Editing a minibinder against a putative lipoprotein from Segatella baroniae

The target was a putative lipoprotein from Segatella baroniae.

Target sequence: MLFKQNIFLLSLFLLATSCGHSHGDGREKVLDGFADAYFNYDFQTAAQFCSPESSKWLRYEASQMTQADVDRLASKGFGAAHSIVDVENLSDSLAQYTLDVNDYYATAALDSVGRVVDHMLFKVSLRRRNNNWEVVLDSPLRPYKPYQNK

Starting binder: MSYERFIDFILLNGMSDKHKEALLELIDEYADDGELSEEELEAVIDEFLEQHPEFKMIFQIMAFAMEDE

Predicted starting complex, target first:
């Protein structure tokens, strides 16, 4: 009885270890790193999680920032956070996440004045290239409105 | 675009007259013959940002925006 329990627990431990190395773990770490940086306007760090061809869209977003935006970010005193609210696995090498971004700062370029929004949805695509996941941008990220996209 | 023009374009639109004067005074301190080398310009920027850390973020953002020059 004790011997069978020890073998069973060891087998469960080995299975849990194997499950911990799935593509989902590595993919979501890339997504989380990107989102933590991007939604807090650390564009240089965000670019490290992206495909090389995505960098131009981050540079475009950076070029739209003003000192007034930076001052508003400083006065808010806390960063944006995110949570994953949906995932679509489009293929073995392509996934699209829907993020709920909390305390999102909408810049003056997007909001005419600049303001903090309690919740904003974004879709972020990831692609696997050379066995590594990366964020792929084909346009500037913009709020996602699910009820308009039936 | 030179680093000096980049800074003028970005900071002077968002800077108070007091901060513009402080930056110009630092430029004058480092300019031996009326011109700044790239090394001298970086030193001016570093000293200015040490004194006025509220501009560090916009400098980092605009440096990233301009990396393809």
């Amino acid at each position: 009885m004790l011997f069978k329990q020890n073998i069973f627990l060891l087998s469960l431990f080995l299975l849990a270890t194997s499950c911990g190395h799935s593509h989902g773990d590595g993919r979501e770490k890339v997504l989380d790193g990107f989102a933590d940086a991007y939604f807090n306007y650390d564009f240089q760090t965000a670019a490290q999680f992206c495909s090389p061809e995505s960098s131009k869209w981050l540079r475009y977003e950076a070029s739209q920032m003003t000192q007034a935006d930076v001052d508003r970010l400083a006065s808010k005193g806390f960063g944006a956070a995110h949570s994953i609210v949906d995932v679509e696995n489009l293929s073995d090498s392509l996934a699209q996440y829907t993020l709920d971004v909390n305390d999102y700062y909408a810049t003056a370029a997007l909001d005419s004045v600049g303001r903090v929004v309690d919740h904003m949805l974004f879709k972020v695509s990831l692609r696997r290239r050379n066995n590594n996941w990366e964020v792929v941008l084909d346009s500037p990220l913009r709020p996602y409105k699910p009820y308009q996209n039936k | 675009m030179s680093y000096e023009r980049f800074i003028d374009f970005i900071l002077l639109n968002g800077m108070s007259d007091k901060h513009k004067e402080a930056l110009l005074e630092l430029i004058d301190e480092y300019a031996d013959d009326g011109e700044l080398s790239e090394e001298e310009l970086e030193a001016v920027i570093d000293e200015f940002l040490e004194q006025h850390p509220e501009f560090k973020m916009i400098f980092q953002i605009m440096a990233f925006a301009m990396e393809d020059e």

Every structure and every effect on binding described here was predicted by computer, and none was measured.

The first round tried E54→D/I58→V on the starting binder, which served as the reference, and was predicted to be severely damaging. Both positions lie in the binder's fourth helix, where I58 had rested against target M65, T66 and V70, and E54 had grazed target Q67 and V70. Each edit removed one carbon, and the variant could no longer be placed reliably on the target. Valine may have been too short to fill the space, though the two edits could not be separated.

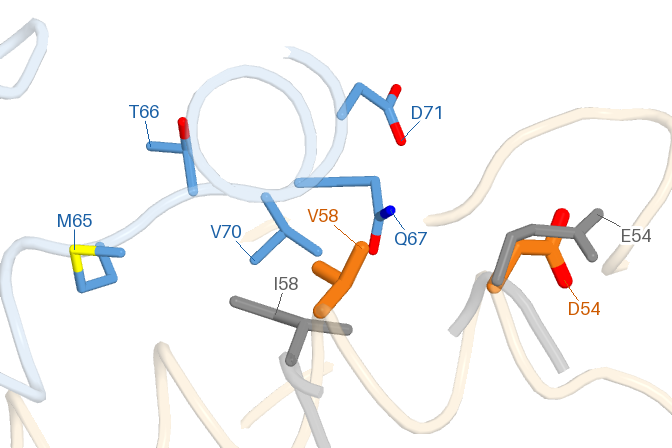
Binder edits E54→D/I58→V laid onto the reference pose near target M65, T66, Q67 and V70, with old side chains gray, new ones orange and target residues blue. Here and below, any dashes link polar atoms that lie close in one sampled model; only those that persist from model to model count as bonds in the text.

In round two, F64→W/E67→A/D68→S was predicted to be damaging. Binder F64, in the fourth helix, had sat among target F43, Q44, A47, L58, R59 and A62. Tryptophan reached the same residues but lost the backbone hydrogen bond to R59. In the following binder loop, alanine gave up the salt bridge from E67 to that arginine, and serine lost the faint contact D68 had made with it. Weaker pairing with target R59 was a plausible cause.

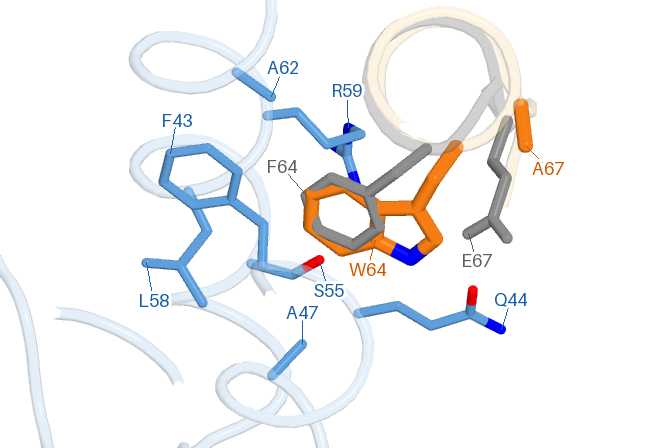
Binder edits F64→W/E67→A beside target F43, Q44, A47, L58, R59 and A62.

Round three combined L26→I/D28→E/D46→N/F55→M and was predicted to be tolerated, with no gain, so the reference stayed. The first three positions, in the second and third helices, had no lasting contact with the target. In the fourth helix, methionine lay against target Q67 as phenylalanine had, suggesting that this contact did not require an aromatic ring.

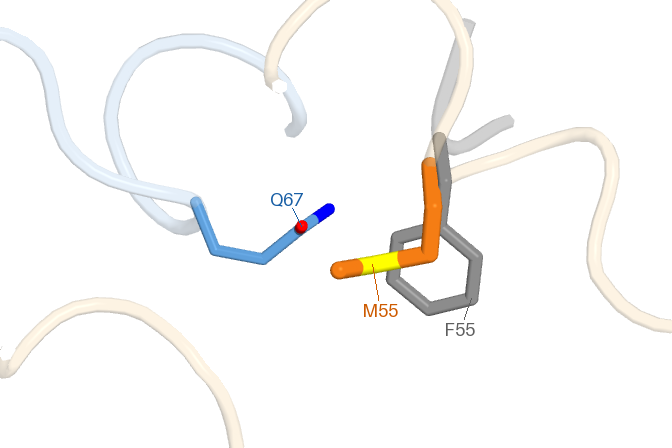
Binder edit F55→M beside target Q67.

Next came E54→Q/I58→V/F64→I/D68→P, which was predicted to be highly damaging. No dependable bound arrangement emerged. The set again shortened binder I58, and it replaced the broad ring of F64 with a smaller, branched side chain that probably covered less of the patch around target F43. Proline also restricted the backbone of the binder's tail, and any of these changes could have contributed.

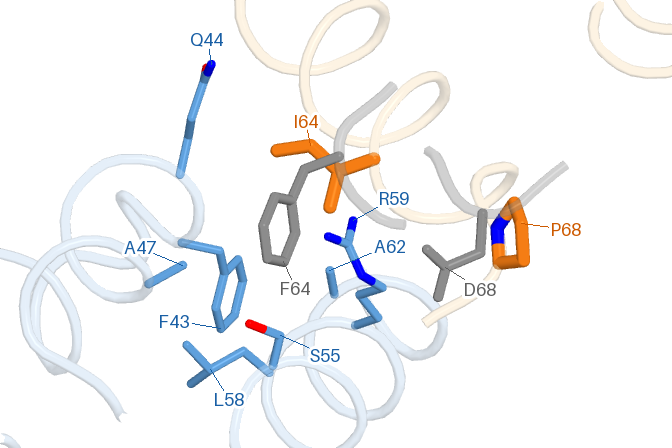
Binder edits F64→I/D68→P laid onto the reference pose near target F43, Q44, L58 and R59.

For G14→L/E54→V in round five, the predicted effect was strongly damaging. Binder G14, in the first helix, had only brushed target Q67, and E54 had been similarly peripheral, yet the variant had no convincing position on the target. Such light contacts did not explain so large a loss.

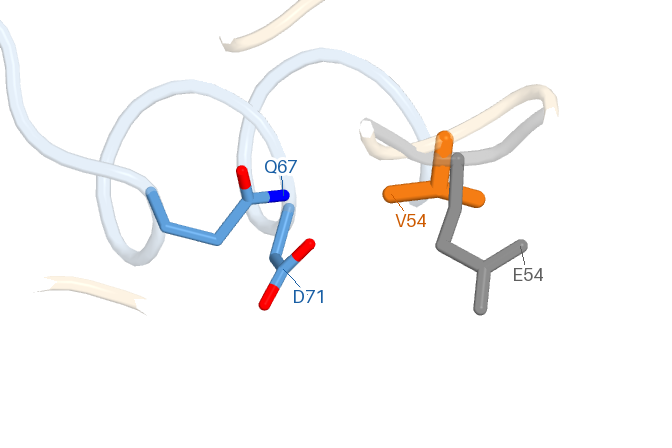
Binder edit E54→V laid onto the reference pose near target Q67 and D71.

Round six made M57→L/M62→L in the fourth helix and was predicted to be very damaging. Binder M57 had nestled against target Y41, V70 and L73, while binder M62 had skimmed target A62 and M65. With the leucines, the placement became uncertain. Leucine is hydrophobic too, but it is branched and has less reach than methionine, so side-chain shape may have mattered at one or both sites.

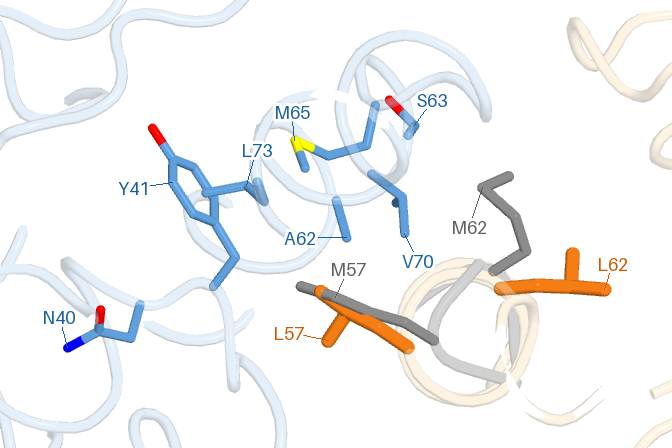
Binder edits M57→L/M62→L with target Y41, A62, M65, V70 and L73.

The pair M62→V/E67→M, in round seven, was predicted to be damaging. Valine lost the light target contact at binder position 62. Uncharged methionine could not keep the salt bridge to target R59, and the backbone hydrogen bond from binder F64 to R59 disappeared as well. As in round two, this suggested a cost to putting a nonpolar residue beside the arginine, although neither round isolated that edit.

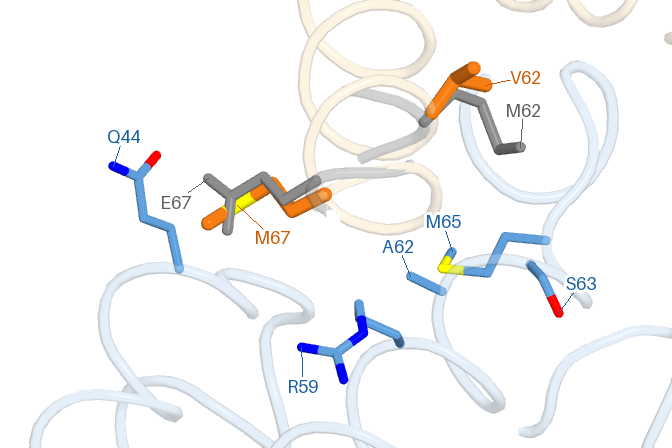
Binder edits M62→V/E67→M with target Q44, R59, A62, S63 and M65.

Round eight tested M62→L/A65→P, predicted to be severely damaging. Binder A65 had fitted against target A62 and S63, and the variant yielded no trustworthy complex. Proline lacks the amide hydrogen used in helical hydrogen bonding and may have distorted the end of the fourth helix. However, M62→L had also been present in round six and remained a suspect.

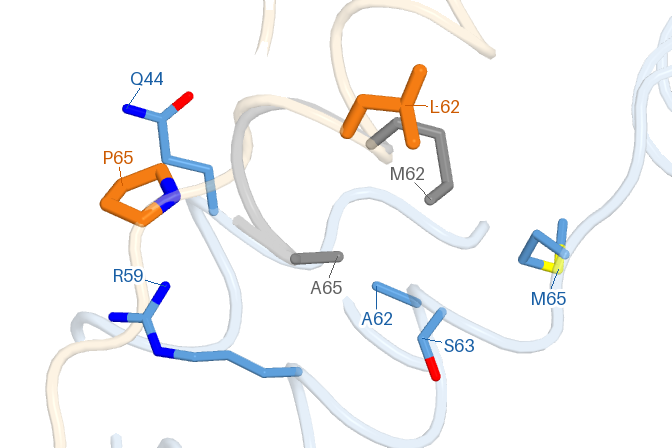
Binder edits M62→L/A65→P laid onto the reference pose near target R59, A62, S63 and M65.

In round nine, G14→Q/S16→E/I58→L was predicted to be tolerated, roughly matching the reference, and was not kept. Binder Q14 lightly touched target T66, while E16, in the adjoining loop, made no persistent contact. Leucine at position 58 kept target T66 and V70 and exchanged M65 for Q67. Unlike valine, it preserved the volume of isoleucine, which may be why it fitted.

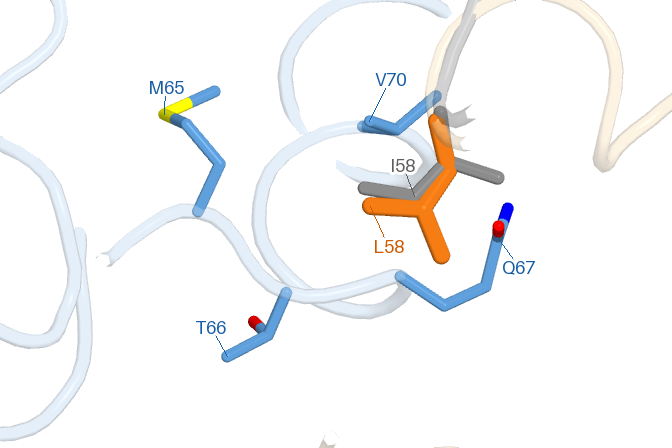
Binder edit I58→L against target M65, T66, Q67 and V70.

The tenth round, M57→P/I58→Q, was predicted to be heavily damaging. These neighboring binder residues had together covered target Y41, M65, T66, V70 and L73, and without them no clear binding mode was found. A likely reading was that proline disturbed the helix, glutamine put a polar amide on a largely hydrophobic surface, or both.

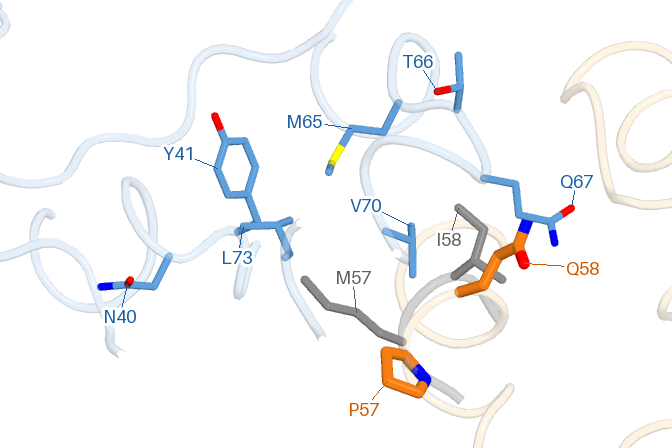
Binder edits M57→P/I58→Q with target Y41, M65, T66, V70 and L73.

Round eleven brought K18→E/D33→G/I58→L, which was predicted to be tolerated and left the reference unchanged. Binder positions 18, in the second helix, and 33, in a loop, did not engage the target before or after. Leucine again lay against target T66, Q67 and V70, supporting it as a workable substitute for isoleucine.

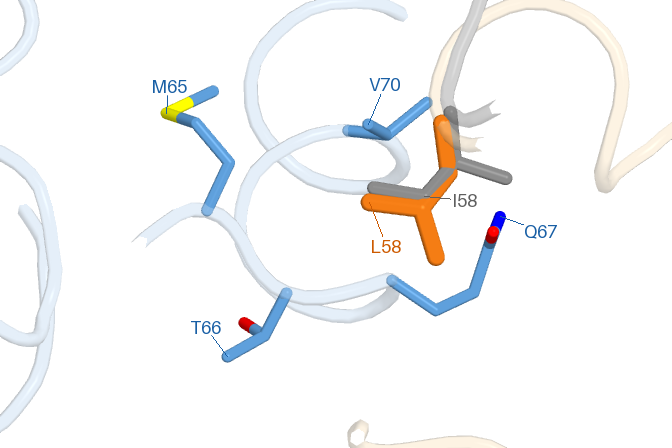
Binder edit I58→L beside target M65, T66, Q67 and V70.

With E54→M/F64→M/A65→D, round twelve was predicted to be strongly damaging. The variant's position was too uncertain to read new contacts. Flexible methionine may have been a poor replacement for the ring of binder F64, and aspartate put a charge where a methyl group had met target A62 and S63. Binder E54 changed too, so no single edit could be blamed.

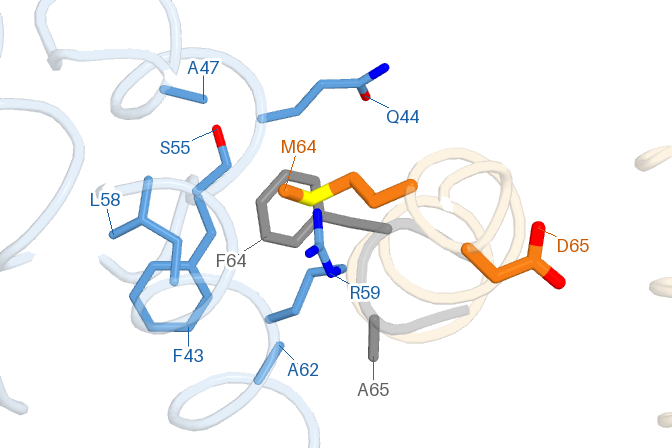
Binder edits F64→M/A65→D with target F43, Q44, A47, L58, R59 and A62.

Round thirteen, G14→Y/F55→S/M62→L/A65→D, was predicted to be highly damaging. Near target Q67, it added a bulky ring at binder position 14 and removed the one that had made contact from position 55. It also repeated two edits from earlier large losses. No reliable complex was obtained to distinguish among these possible causes.

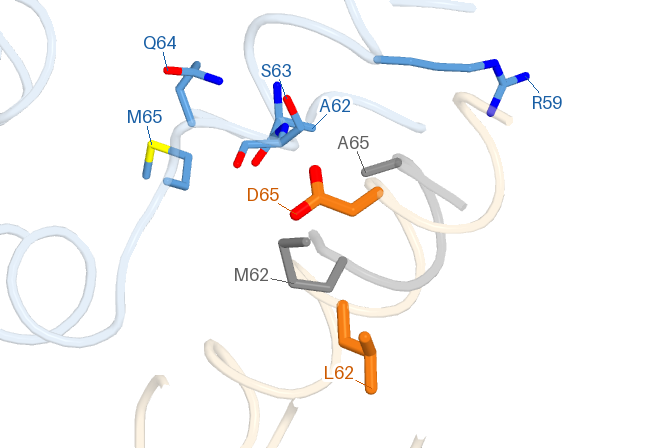
Binder edits M62→L/A65→D laid onto the reference pose near target R59, A62, S63 and M65.

In round fourteen, G14→Q/S16→E was predicted to be advantageous and became the reference. Where glycine had grazed only target Q67, glutamine lightly touched M65, T66 and Q67, while binder position 16 still had no stable contact. An amide could suit this target loop, though the gain belonged to the pair. Round nine had carried the same pair plus I58→L without a gain, which suggested that isoleucine was preferable in that setting.

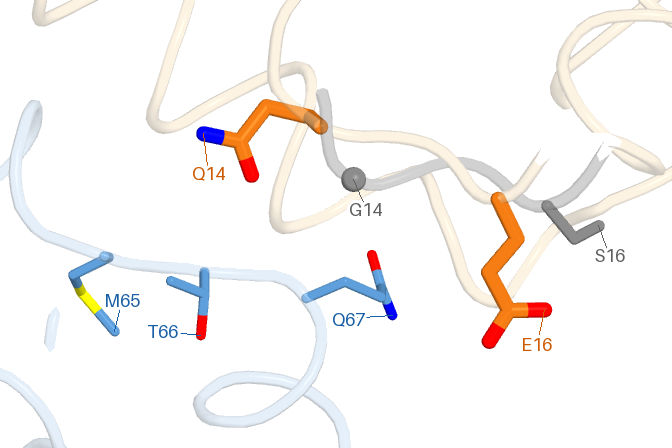
Binder edits G14→Q/S16→E near target M65, T66 and Q67, with the earlier binder laid onto the new pose.

Against this reference, Q14→G/L41→F/I58→L/E67→Q in round fifteen was predicted to be tolerated and was not carried forward. Glycine retained only a light touch on target Q67, leucine at position 58 lost target M65, and binder position 41, in the third helix, stayed out of the interface. Binder E67 had only brushed target R59 in this reference, and its replacement formed a hydrogen bond to target Q44. That bond may have offset losses elsewhere, and a charge at position 67 appeared dispensable here.

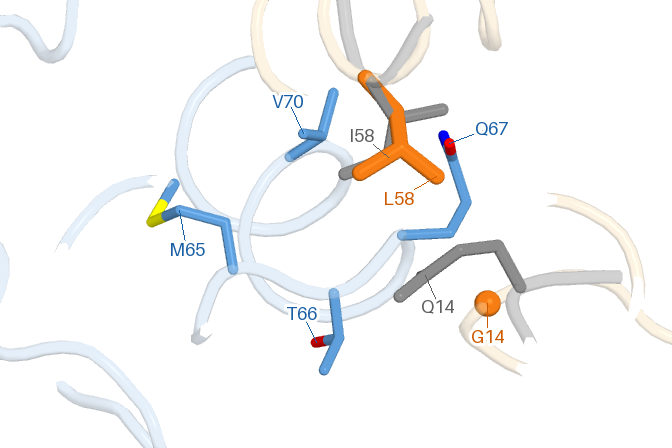
Binder edits Q14→G/I58→L with target M65, T66, Q67 and V70.

Round sixteen introduced F9→N/M15→L/Q60→E/E69→Q, a set predicted to be advantageous and adopted as the reference. Binder positions 9 in the first helix, 15 in the next loop and 60 in the fourth helix had no consistent target contact in either design. The terminal residue skimmed target R59 both before and after. The contacts at the edited positions left the gain unexplained.

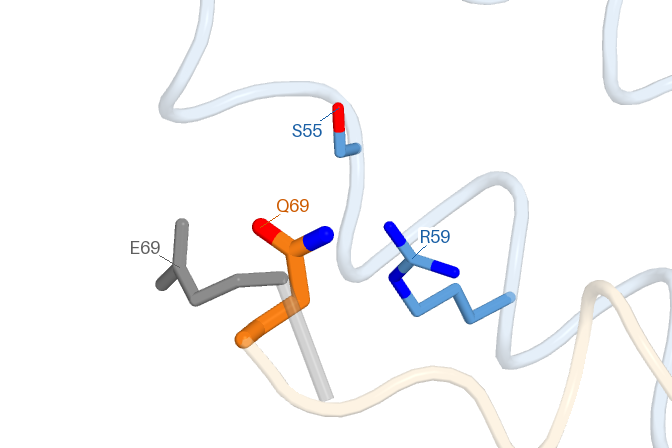
Binder edit E69→Q near target S55 and R59, with the earlier binder laid onto the new pose.

The edits D46→E/M57→E/F64→V/E67→D in round seventeen were predicted to be severely damaging. In the reference, binder M57 had leaned on target V70, F64 had filled the patch around target F43, and E67 had again formed a salt bridge with target R59. Binder D46 had made no steady contact. The variant could not be positioned with confidence, perhaps because valine underfilled the patch, glutamate suited the V70 surface poorly, or the shorter aspartate missed the arginine.

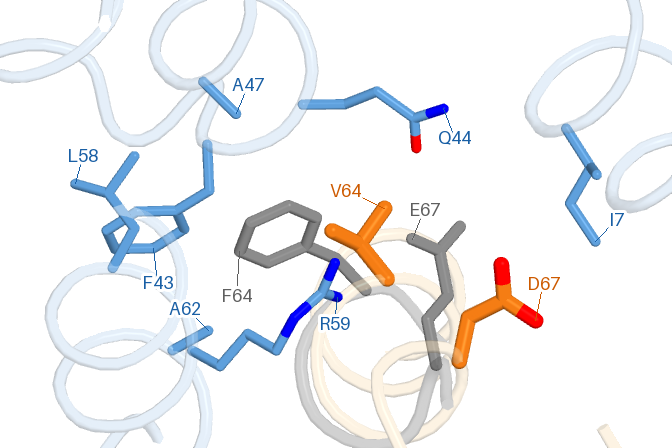
Binder edits F64→V/E67→D laid onto the reference pose near target F43, Q44, L58 and R59.

In round eighteen, Y3→F/M57→R/I58→L was predicted to be advantageous and was kept. Binder R57 maintained the contact with target V70 and added a hydrogen bond to the backbone of target N40. Arginine has a long nonpolar stem and a tip that donates hydrogen bonds, which plausibly let it do both jobs. Binder L58 met target T66, Q67 and V70 but not M65, and position 3, in the first helix, remained outside the interface. The gain came despite binder Q14 losing hydrogen bonds it had made in the reference to the backbone of target M65 and Q67. Arginine was an appealing explanation, but it was never tested alone.

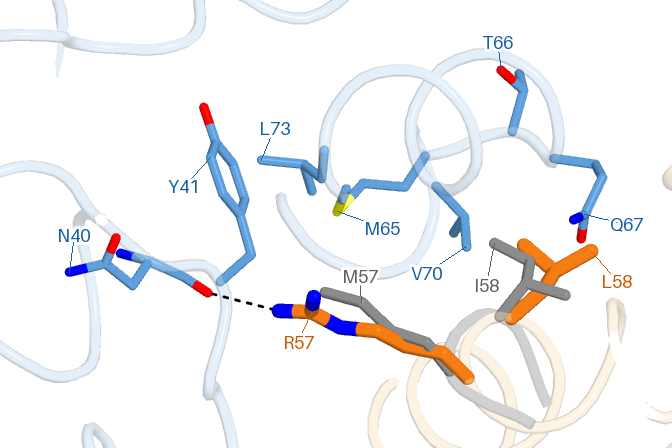
Binder edits M57→R/I58→L with target N40, Y41, M65, T66, Q67 and V70.

That design was the best overall, with a confidently modelled interface and a large predicted advantage over the start. It carried Y3→F/F9→N/G14→Q/M15→L/S16→E/M57→R/I58→L/Q60→E/E69→Q.

Final binder: MSFERFIDNILLNQLEDKHKEALLELIDEYADDGELSEEELEAVIDEFLEQHPEFKRLFEIMAFAMEDQ

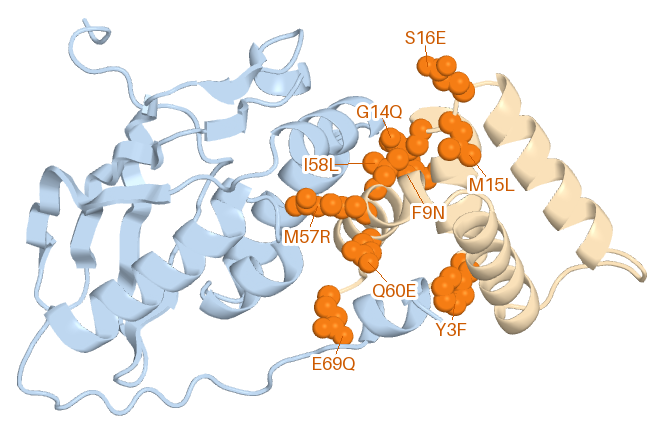
The whole final complex, with the target pale blue, the binder pale orange and side chains that differ from the start as orange spheres.

Overall, the predictions favored an interface carried by the binder's fourth helix. At one end, they favored phenylalanine at position 64 against target F43, Q44, A47, L58, R59 and A62, with a small alanine at 65. In the middle, binder I61, which was never edited, lay against target F43, A62 and M65, and binder M62 finished against target S63 and M65. Toward target V70, the predictions favored isoleucine or leucine at 58 and a long, flexible side chain at 57, either methionine or the best design's arginine. Beside target Q67, binder position 55 accepted phenylalanine or methionine, and E54 ended up making a backbone hydrogen bond.

At the edges, the predictions favored polar binder residues: Q14 together with E16, and glutamate or glutamine at 67. The tail lay near target R59, with which binder Q69 made a backbone hydrogen bond in the final design. The binder changes to avoid, all judged from combined edits, were replacing E54 or F64, valine or glutamine at 58, leucine, proline or glutamate at 57, leucine or valine at 62, proline or aspartate at 65, and nonpolar residues at 67.